# Designing a minibinder for beta-hydroxyacyl-ACP dehydratase

The target is a beta-hydroxyacyl-ACP dehydratase from unclassified Nitrosomonadales, possibly a single domain of it.

Target sequence: MTELKFQFPANHPCAAGHFPGNPIIPGALLLDHALACIAADLSIHNAVWHVKSAKFPQPARPGDEIFAKYTFSPGGEIRFECAVSGNKVLSGIARNQPATGAGLKL

Starting binder sequence: GDYDSEVKTFYIGDYVVYISFESLDDDDDEDAPAYLFLFVRKPSEISANNFNPRYMKVREVTKRSRKYFDKFYKELKEEAKELVKELEQ

The predicted pose of the binder on its target:
Amino acid sequence: MTELKFQFPANHPCAAGHFPGNPIIPGALLLDHALACIAADLSIHNAVWHVKSAKFPQPARPGDEIFAKYTFSPGGEIRFECAVSGNKVLSGIARNQPATGAGLKL
Amino acid sequence: GDYDSEVKTFYIGDYVVYISFESLDDDDDEDAPAYLFLFVRKPSEISANNFNPRYMKVREVTKRSRKYFDKFYKELKEEAKELVKELEQ
């Protein structure tokens, strides 16, 4: 598996008014979808993520083809990146934690 | 870049919660628009194309509000609890 691909529809409502004349996928939603794709690739159902870091160097927009990749680090952390046309739009570090149903506070 | 986002995540029961501050990183106009986002989702609803707007709340603020994000975060955490209660009904 070399890269994962996902895309928000060009008319996705998440960018309505964010920003006027300049639609951008909110960082929270981009992060959520990236982690969901990674969990699916790892065959983890109902994944619970502890996010240590998330940075958004460039905007991602509705309609963009977004390519995600990740690696495991010692200790069970994943490092992940998303790119659009070779430009990084998200990078981060997270750890999958078994779900207990309790809220996770950081 | 010309975009800035700070995102905080946590869980309430089975719901993942995202709270973020979103702005354009264009100049030093402190009165330029910025946004506070609250987004919740069940882990079982895993789809990039499965978006339900009832799970998202948006508040327009200004870039000057960035320094008060910790205060807004505490307020939005309480709103997240209320939203989860409504979604569970």

All structures and binding outcomes here come from computer prediction, not from laboratory measurement.

## 1. Positions 2, 22 and 35

What happens with asparagine in place of the binder's Asp2, arginine in place of Glu22 and leucine in place of Tyr35? Asp2 only grazes the target, while Glu22 and Tyr35 lie against target His18 and hydrogen-bond to the backbone nearby.

The variant is predicted to bind more weakly, so the starting design remains the parent sequence, the best so far. The pose shifts, both hydrogen bonds vanish, and binder Tyr3 leaves target His18, Phe19 and Ile24. Disruption of this patch is a likely cause.

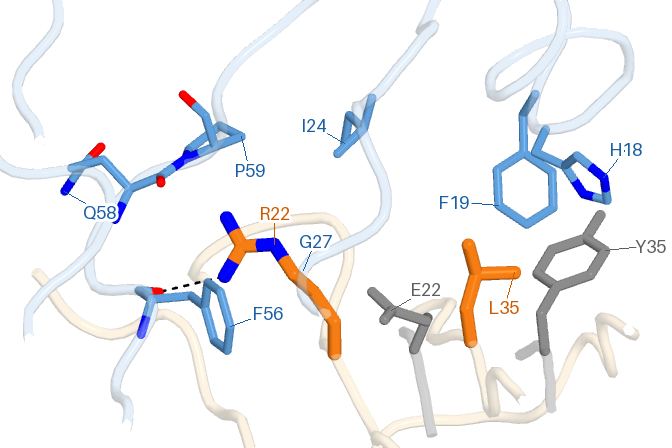
Arginine in place of Glu22 and leucine in place of Tyr35 near target His18 and Phe19, with old side chains gray, new ones orange and target residues blue. Only one of the repeated predictions is pictured each time, with dashes for its possible hydrogen bonds; the text follows the consensus of the predictions, so the two can differ.

## 2. Positions 39, 48 and 51

How does the binder fare with glutamate in place of Phe39, valine in place of Ala48 and tryptophan in place of Phe51? Phe39 rests on target Leu29 and Asp32, Ala48 on target His33, and Phe51 on target His12, Pro13 and Leu29.

Predicted affinity is much lower, and no reliable pose emerges. Glutamate might be repelled by target Asp32, but the mutations cannot be judged separately.

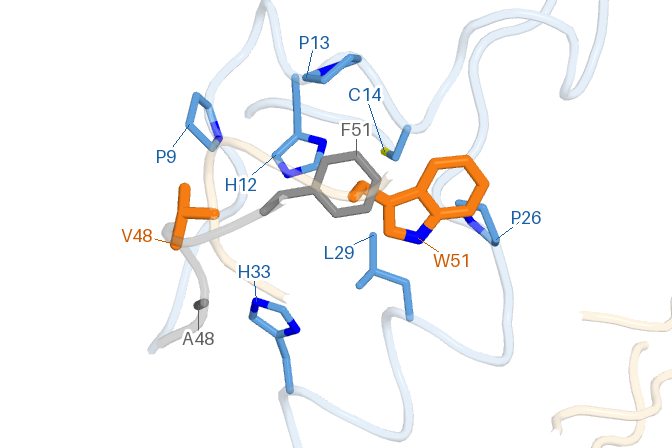
Tryptophan in place of Phe51 and valine in place of Ala48, with target His12, Pro13 and His33.

## 3. Position 7

What does lysine in place of Val7 do? This valine, in the binder's first strand, sits against target Gly27, Ala28 and Phe56.

The variant is predicted to bind more weakly. Lysine keeps only the Ala28 contact, the pose moves, and binder Tyr3 and Tyr11 lose hydrogen bonds to the target backbone. A long, charged side chain probably fits this nonpolar spot poorly.

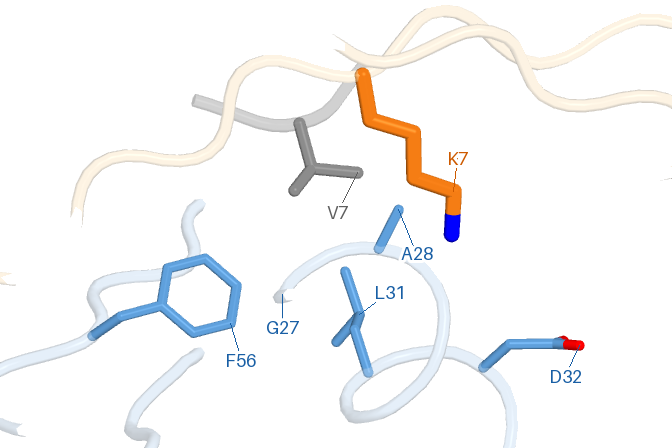
Lysine in place of Val7, with target Gly27, Ala28 and Phe56.

## 4. Positions 5, 46, 56 and 77

What follows from histidine in place of Ser5, leucine in place of Ile46, valine in place of Met56 and aspartate in place of Lys77? Ser5 touches target Phe56, Ile46 meets target Ala36, Met56 brushes target Cys14, and Lys77 has no lasting contact.

Predicted affinity is lower. His5 still meets target Phe56, but Leu46 loses its contact, and binder Tyr3 gives up target His18, Phe19 and Gly27. The larger histidine may displace its neighbour Tyr3.

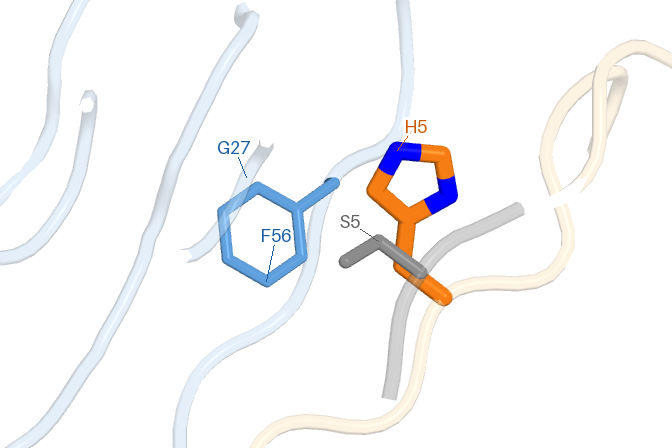
Histidine in place of Ser5, with target Gly27 and Phe56.

## 5. Position 56

Does tyrosine in place of Met56 change anything? The methionine, in the binder's fourth strand, only just reaches target Cys14.

Predicted affinity is about the same, and the parent sequence stays. The ring settles against Cys14, but this fuller contact apparently adds little.

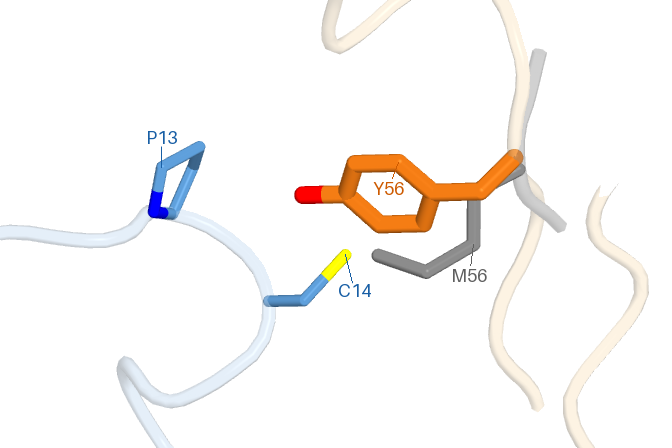
Tyrosine in place of Met56, beside target Pro13 and Cys14.

## 6. Position 58

What is the effect of arginine in place of Val58? This fourth-strand valine makes no consistent contact with the target.

The variant is predicted to bind more tightly and becomes the parent sequence. Arg58 hydrogen-bonds to the backbone of target Cys14 and Ala16. Its length and hydrogen-bond donors probably let it engage a loop that valine cannot reach.

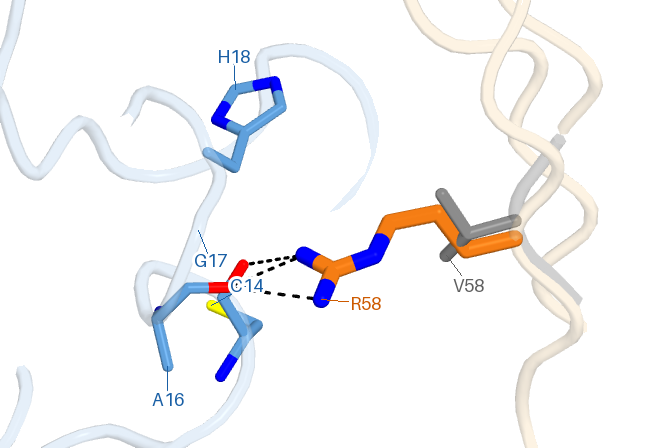
Arginine in place of Val58, with target Cys14, Ala16, Gly17 and His18.

## 7. Positions 7, 34, 48 and 51

What comes of tyrosine in place of Val7, leucine in place of Ala34, tyrosine in place of Ala48 and methionine in place of Phe51? Val7 touches target Ala28 and Phe56, and Ala34 skims target Phe19. Ala48's backbone bonds to target His33, while Phe51 covers target His12 through Cys14.

The variant is predicted to bind far more weakly. Tyr7 moves to target Leu31, Val51 and Ala54, Tyr48 spreads around target Phe8 and His12, and Met51 retains only His12. Despite the new contacts, the added bulk may keep the binder from seating well.

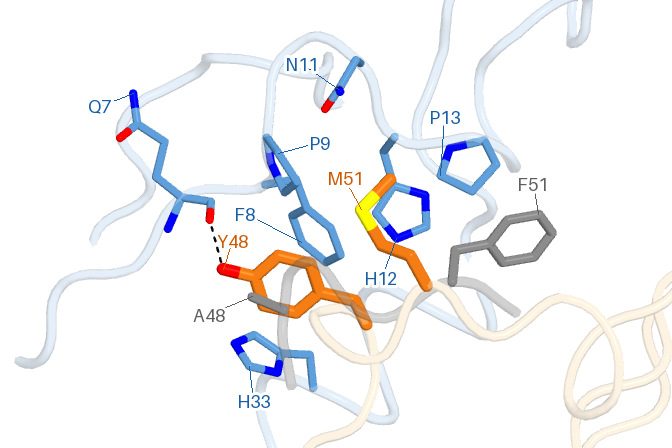
Tyrosine in place of Ala48 and methionine in place of Phe51, near target Gln7, Phe8, His12 and His33.

## 8. Position 48

How does proline in place of Ala48 affect binding? The backbone of this loop alanine hydrogen-bonds to target His33.

Predicted affinity is essentially unchanged, so alanine stays. Proline leans on target Phe8 and His33, and its backbone bonds to target His12 instead, seemingly an even trade.

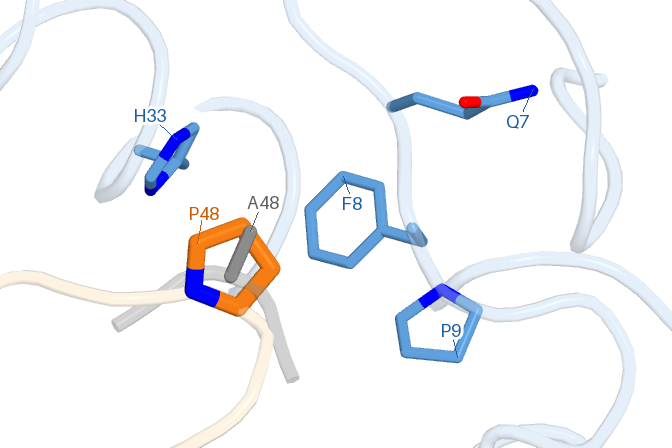
Proline in place of Ala48, near target Phe8 and His33.

## 9. Positions 11, 22 and 35

What happens with glutamine in place of Tyr11, leucine in place of Glu22 and isoleucine in place of Tyr35? The original side chains hydrogen-bond to the target backbone at Trp49, Gly27 and Gly17 respectively, and Glu22 also bonds to target His18.

Predicted affinity is lower. All those bonds disappear, and Leu22 takes up target His18, Phe19 and Ile24 as binder Tyr3 leaves them. Nonpolar packing seems a poor substitute for the polar links.

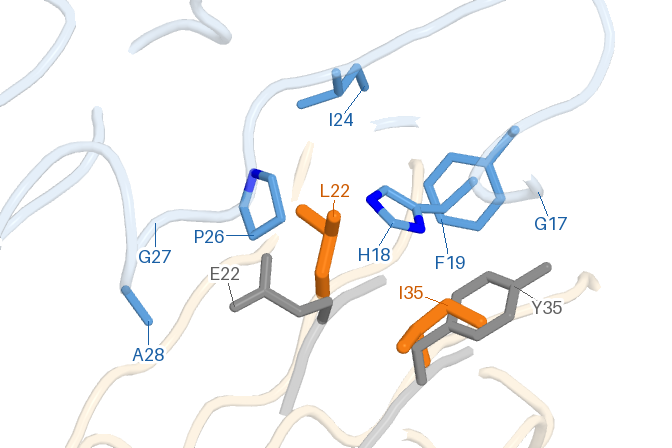
Leucine in place of Glu22 and isoleucine in place of Tyr35, around target Gly17, His18 and Phe19.

## 10. Position 22

What does histidine in place of Glu22 do by itself? The second-strand glutamate hydrogen-bonds to target His18 and the Gly27 backbone.

This variant is predicted to bind more weakly. Histidine lies against target His18, Pro26 and Gly27 but forms neither bond, suggesting that the site prefers a carboxylate.

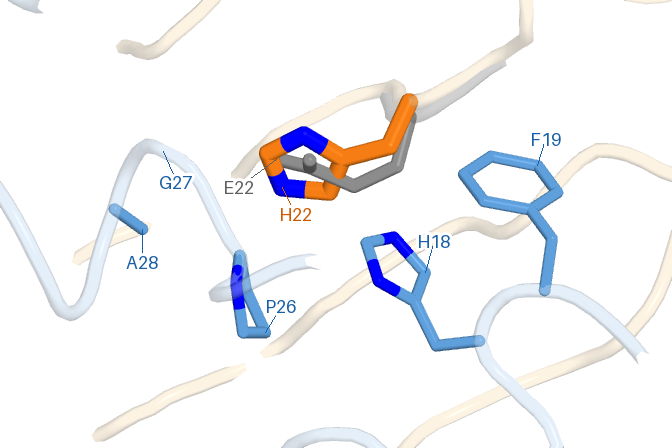
Histidine in place of Glu22, with target His18, Pro26 and Gly27.

## 11. Position 16

What results from tryptophan in place of Val16? This second-strand valine only brushes target Asp32.

Predicted affinity is lower. Tryptophan reaches target Trp49 and Val51, but binder Phe39 slides off target Leu29 and Asp32, and binder Ser47 loses its bond to target His33. Accommodating the ring may cost more than it returns.

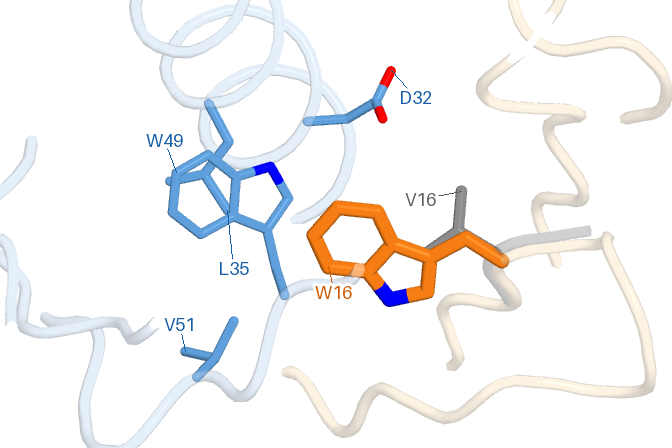
Tryptophan in place of Val16, near target Asp32, Trp49 and Val51.

## 12. Position 7

How does tryptophan in place of Val7 fare? The valine rests on target Ala28 and Phe56.

The variant is predicted to bind more weakly. Tryptophan spreads across target Leu31, Val51, Ser53, Ala54 and Phe56, while binder Tyr3 loses Phe56 and binder Tyr18 loses its bond to target Asp32. With the lysine and tyrosine results, this suggests a site sized for a small residue.

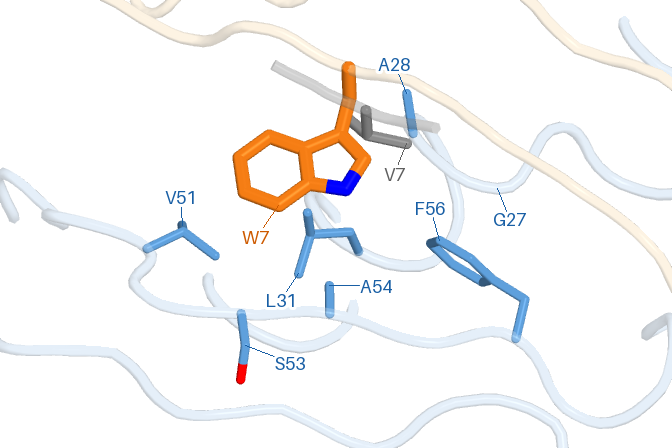
Tryptophan in place of Val7, with target Ala28, Leu31, Val51 and Phe56.

## 13. Position 51

What is the effect of lysine in place of Phe51? This loop phenylalanine lies over target His12, Pro13 and Cys14.

Predicted affinity hardly moves, and the parent sequence is retained. Lysine merely grazes target His33, so the ring's packing appears dispensable.

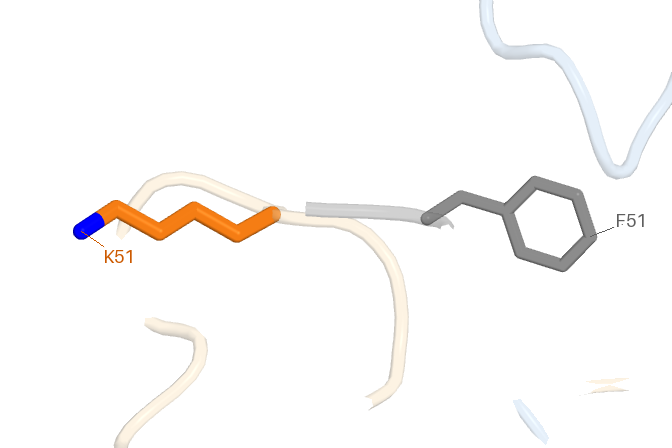
Lysine in place of Phe51, with the old binder laid onto the new pose and no target residue close enough to draw.

## 14. Positions 9, 11, 48 and 51

What follows from glycine in place of Thr9, arginine in place of Tyr11, leucine in place of Ala48 and alanine in place of Phe51? Thr9 skims target Leu31 and Val51, and Tyr11 touches target Val48 and bonds to the Trp49 backbone. Ala48 bonds to target His33, and Phe51 covers target His12 through Cys14.

Predicted affinity is far lower. Gly9 pairs with the backbone of target Val51, Arg11 bonds to target Gln97 rather than Trp49, Leu48 meets target Phe8 and His33, and Ala51 keeps only target Pro13. Glycine may loosen the strand, but the contacts do not clearly explain so large a drop.

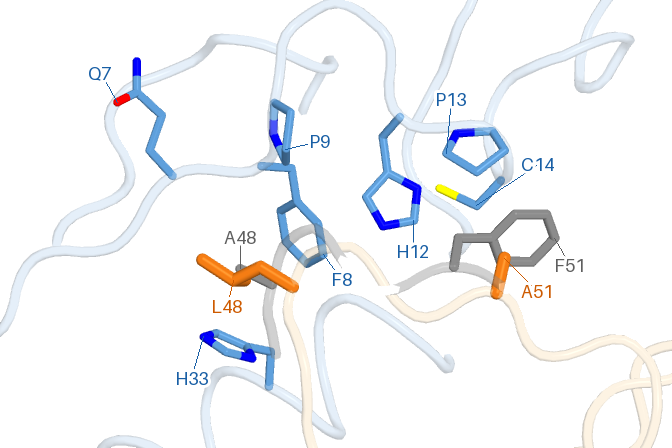
Leucine in place of Ala48 and alanine in place of Phe51, near target Phe8, Pro13 and His33.

## 15. Positions 22, 37, 41 and 43

What comes of glutamine in place of Glu22, methionine in place of Phe37, valine in place of Arg41 and valine in place of Pro43? On the target, Glu22 bonds to His18 and Gly27, Phe37 touches Pro26, Arg41 forms a salt bridge with Asp32, and Pro43 meets Asn46.

The variant is predicted to bind much more weakly and has no dependable pose. Removing both the carboxylate and the salt bridge is a plausible cause, though neither is tested alone here.

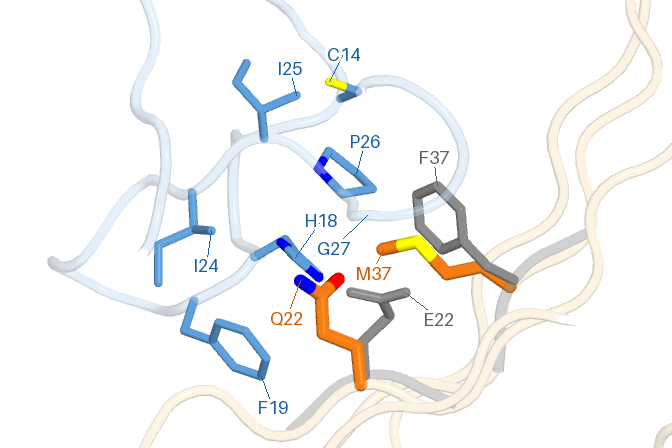
Glutamine in place of Glu22 and methionine in place of Phe37, laid onto the earlier design's pose near target His18 and Pro26.

## 16. Positions 9, 24, 43 and 56

What happens with glutamine in place of Thr9, tyrosine in place of Leu24, isoleucine in place of Pro43 and phenylalanine in place of Met56? Thr9 grazes target Leu31 and Val51, Leu24 touches target Phe19, Pro43 meets target Asn46, and Met56 now has no lasting contact.

Predicted affinity is higher, and all four mutations enter the parent sequence. Gln9 bonds to the backbone of target Trp49, Tyr24 adds target Ile24, Ile43 keeps target Asn46, and the binder's new Phe56 rests on target Cys14. Together these gains may outweigh binder Tyr3's loss of target His18 and Phe19.

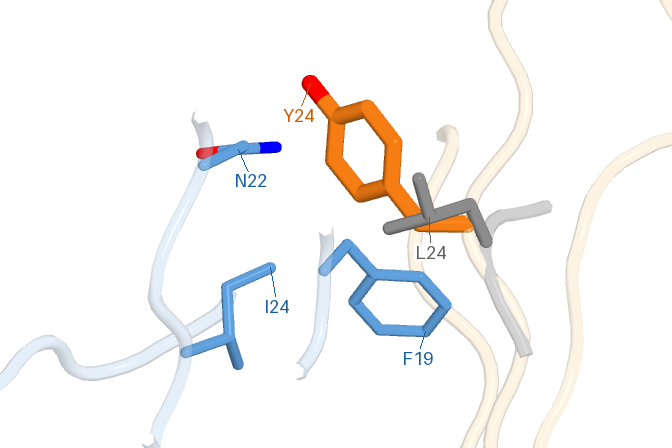
Tyrosine in place of Leu24, with target Phe19, Asn22 and Ile24.

## 17. Positions 22, 48 and 51

How does the binder fare with aspartate in place of Glu22, proline in place of Ala48 and threonine in place of Phe51? Glu22 now touches target His18 and Pro26 and bonds to Gly27. Ala48 meets target His33 and Cys37, while Phe51 lies around target Phe8, His12 and His33.

The variant is predicted to bind more tightly and becomes the parent sequence. Asp22 hydrogen-bonds to target His18, Pro48 sits on target Cys37 and Ala40, and Thr51 bonds to target His12 through both backbone and side chain. Binder Tyr3 regains target His18 and Phe19, perhaps because the shorter acid leaves room. Proline alone was neutral earlier, and the credit here cannot be divided.

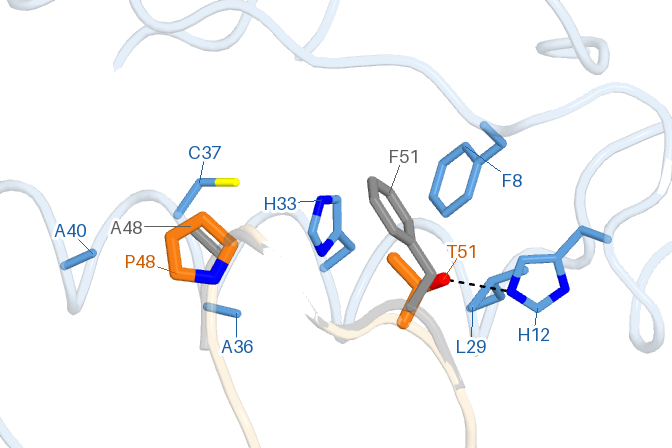
Threonine in place of Phe51 and proline in place of Ala48, with target His12, His33, Cys37 and Ala40.

## 18. Positions 9, 18, 46 and 58

What results from tyrosine in place of Gln9, asparagine in place of Tyr18, asparagine in place of Ile46 and lysine in place of Arg58? Gln9 and Arg58 bond to the target backbone at Trp49 and Ala16 respectively. Tyr18 covers target Ala28 and Leu31 and bonds to Asp32, while Ile46 touches target Ala36.

Predicted affinity is about level, so the parent sequence stays. Asn18 keeps only Ala28, but Tyr9 takes over Leu31 and the Asp32 bond, apparently compensating. Asn46 and Lys58 preserve their predecessors' contacts.

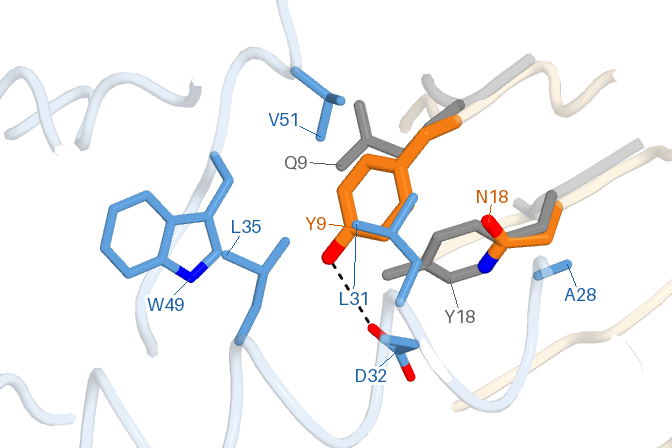
Tyrosine in place of Gln9 and asparagine in place of Tyr18, near target Ala28, Leu31 and Asp32.

## 19. Positions 3, 22 and 48

What follows from arginine in place of Tyr3, tyrosine in place of Asp22 and valine in place of Pro48? Tyr3 nestles among target His18, Phe19, Ile24, Phe56 and Pro59 and bonds to the Gly27 backbone. Asp22 bonds to target His18, and Pro48 touches target Cys37 and Ala40.

The variant is predicted to bind more weakly. Arg3 holds no steady contact, Tyr22 only skims target Pro26 and Gly27, and Val48 keeps just Cys37. Binder Tyr35 and Arg58 also lose their hydrogen bonds, so a loosened grip around target His18 is the likely cause.

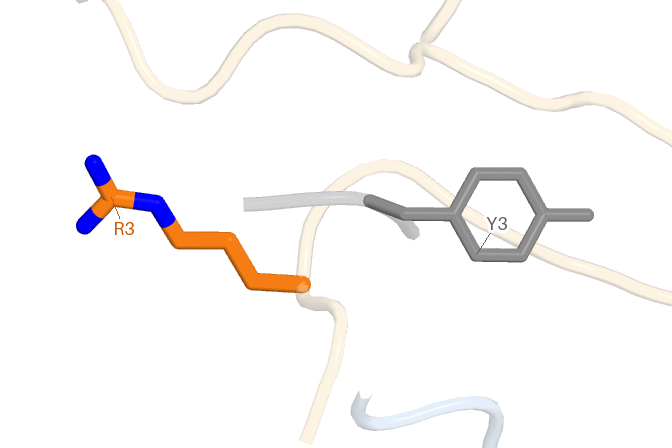
Arginine in place of Tyr3, with the old binder laid onto the new pose and no target residue close enough to draw.

## The best design and what the predictions favor

Variant 17 is the best design, with a confidently modelled interface and much higher predicted affinity than the start. It carries Gln9, Asp22, Tyr24, Ile43, Pro48, Thr51, Phe56 and Arg58.

Final binder sequence: GDYDSEVKQFYIGDYVVYISFDSYDDDDDEDAPAYLFLFVRKISEISPNNTNPRYFKRREVTKRSRKYFDKFYKELKEEAKELVKELEQ

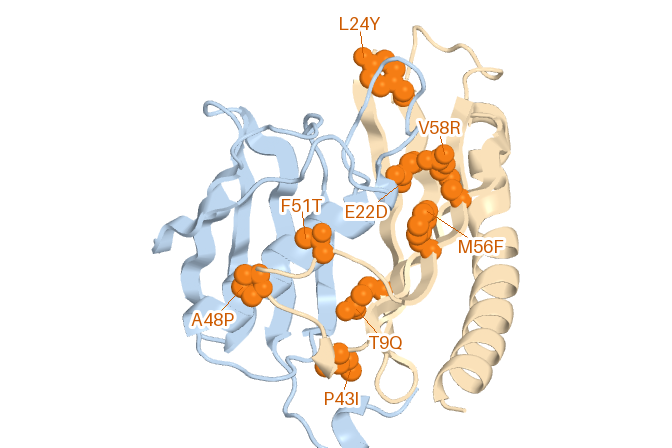
The whole final complex, with the target pale blue, the binder pale orange and side chains that differ from the start as orange spheres.

Around the target's Cys14 to Gly27 stretch, the predictions favor binder tyrosines at 3, 24 and 35, an acid at 22 beside target His18, and a long hydrogen-bond donor such as arginine at 58. Arg58 is the only gain traced to a single mutation.

Along the target's helix, they favor compact Val7 against target Ala28, with binder Phe39, Arg41 and a tyrosine such as Tyr18 around target Asp32. Binder Gln9 and Tyr11 supply hydrogen bonds to the target's Trp49 backbone. In the binder's loop, Pro48 and Thr51 fit well, though position 51 also tolerates lysine.

The predictions disfavor long or bulky residues at binder position 7, tryptophan at 16 and loss of the acid at 22. Valine, leucine and tyrosine at 48 are also suspect, although they appear only alongside other mutations. Extra contact is best avoided when it unseats the hydrogen bonds and packing already in place.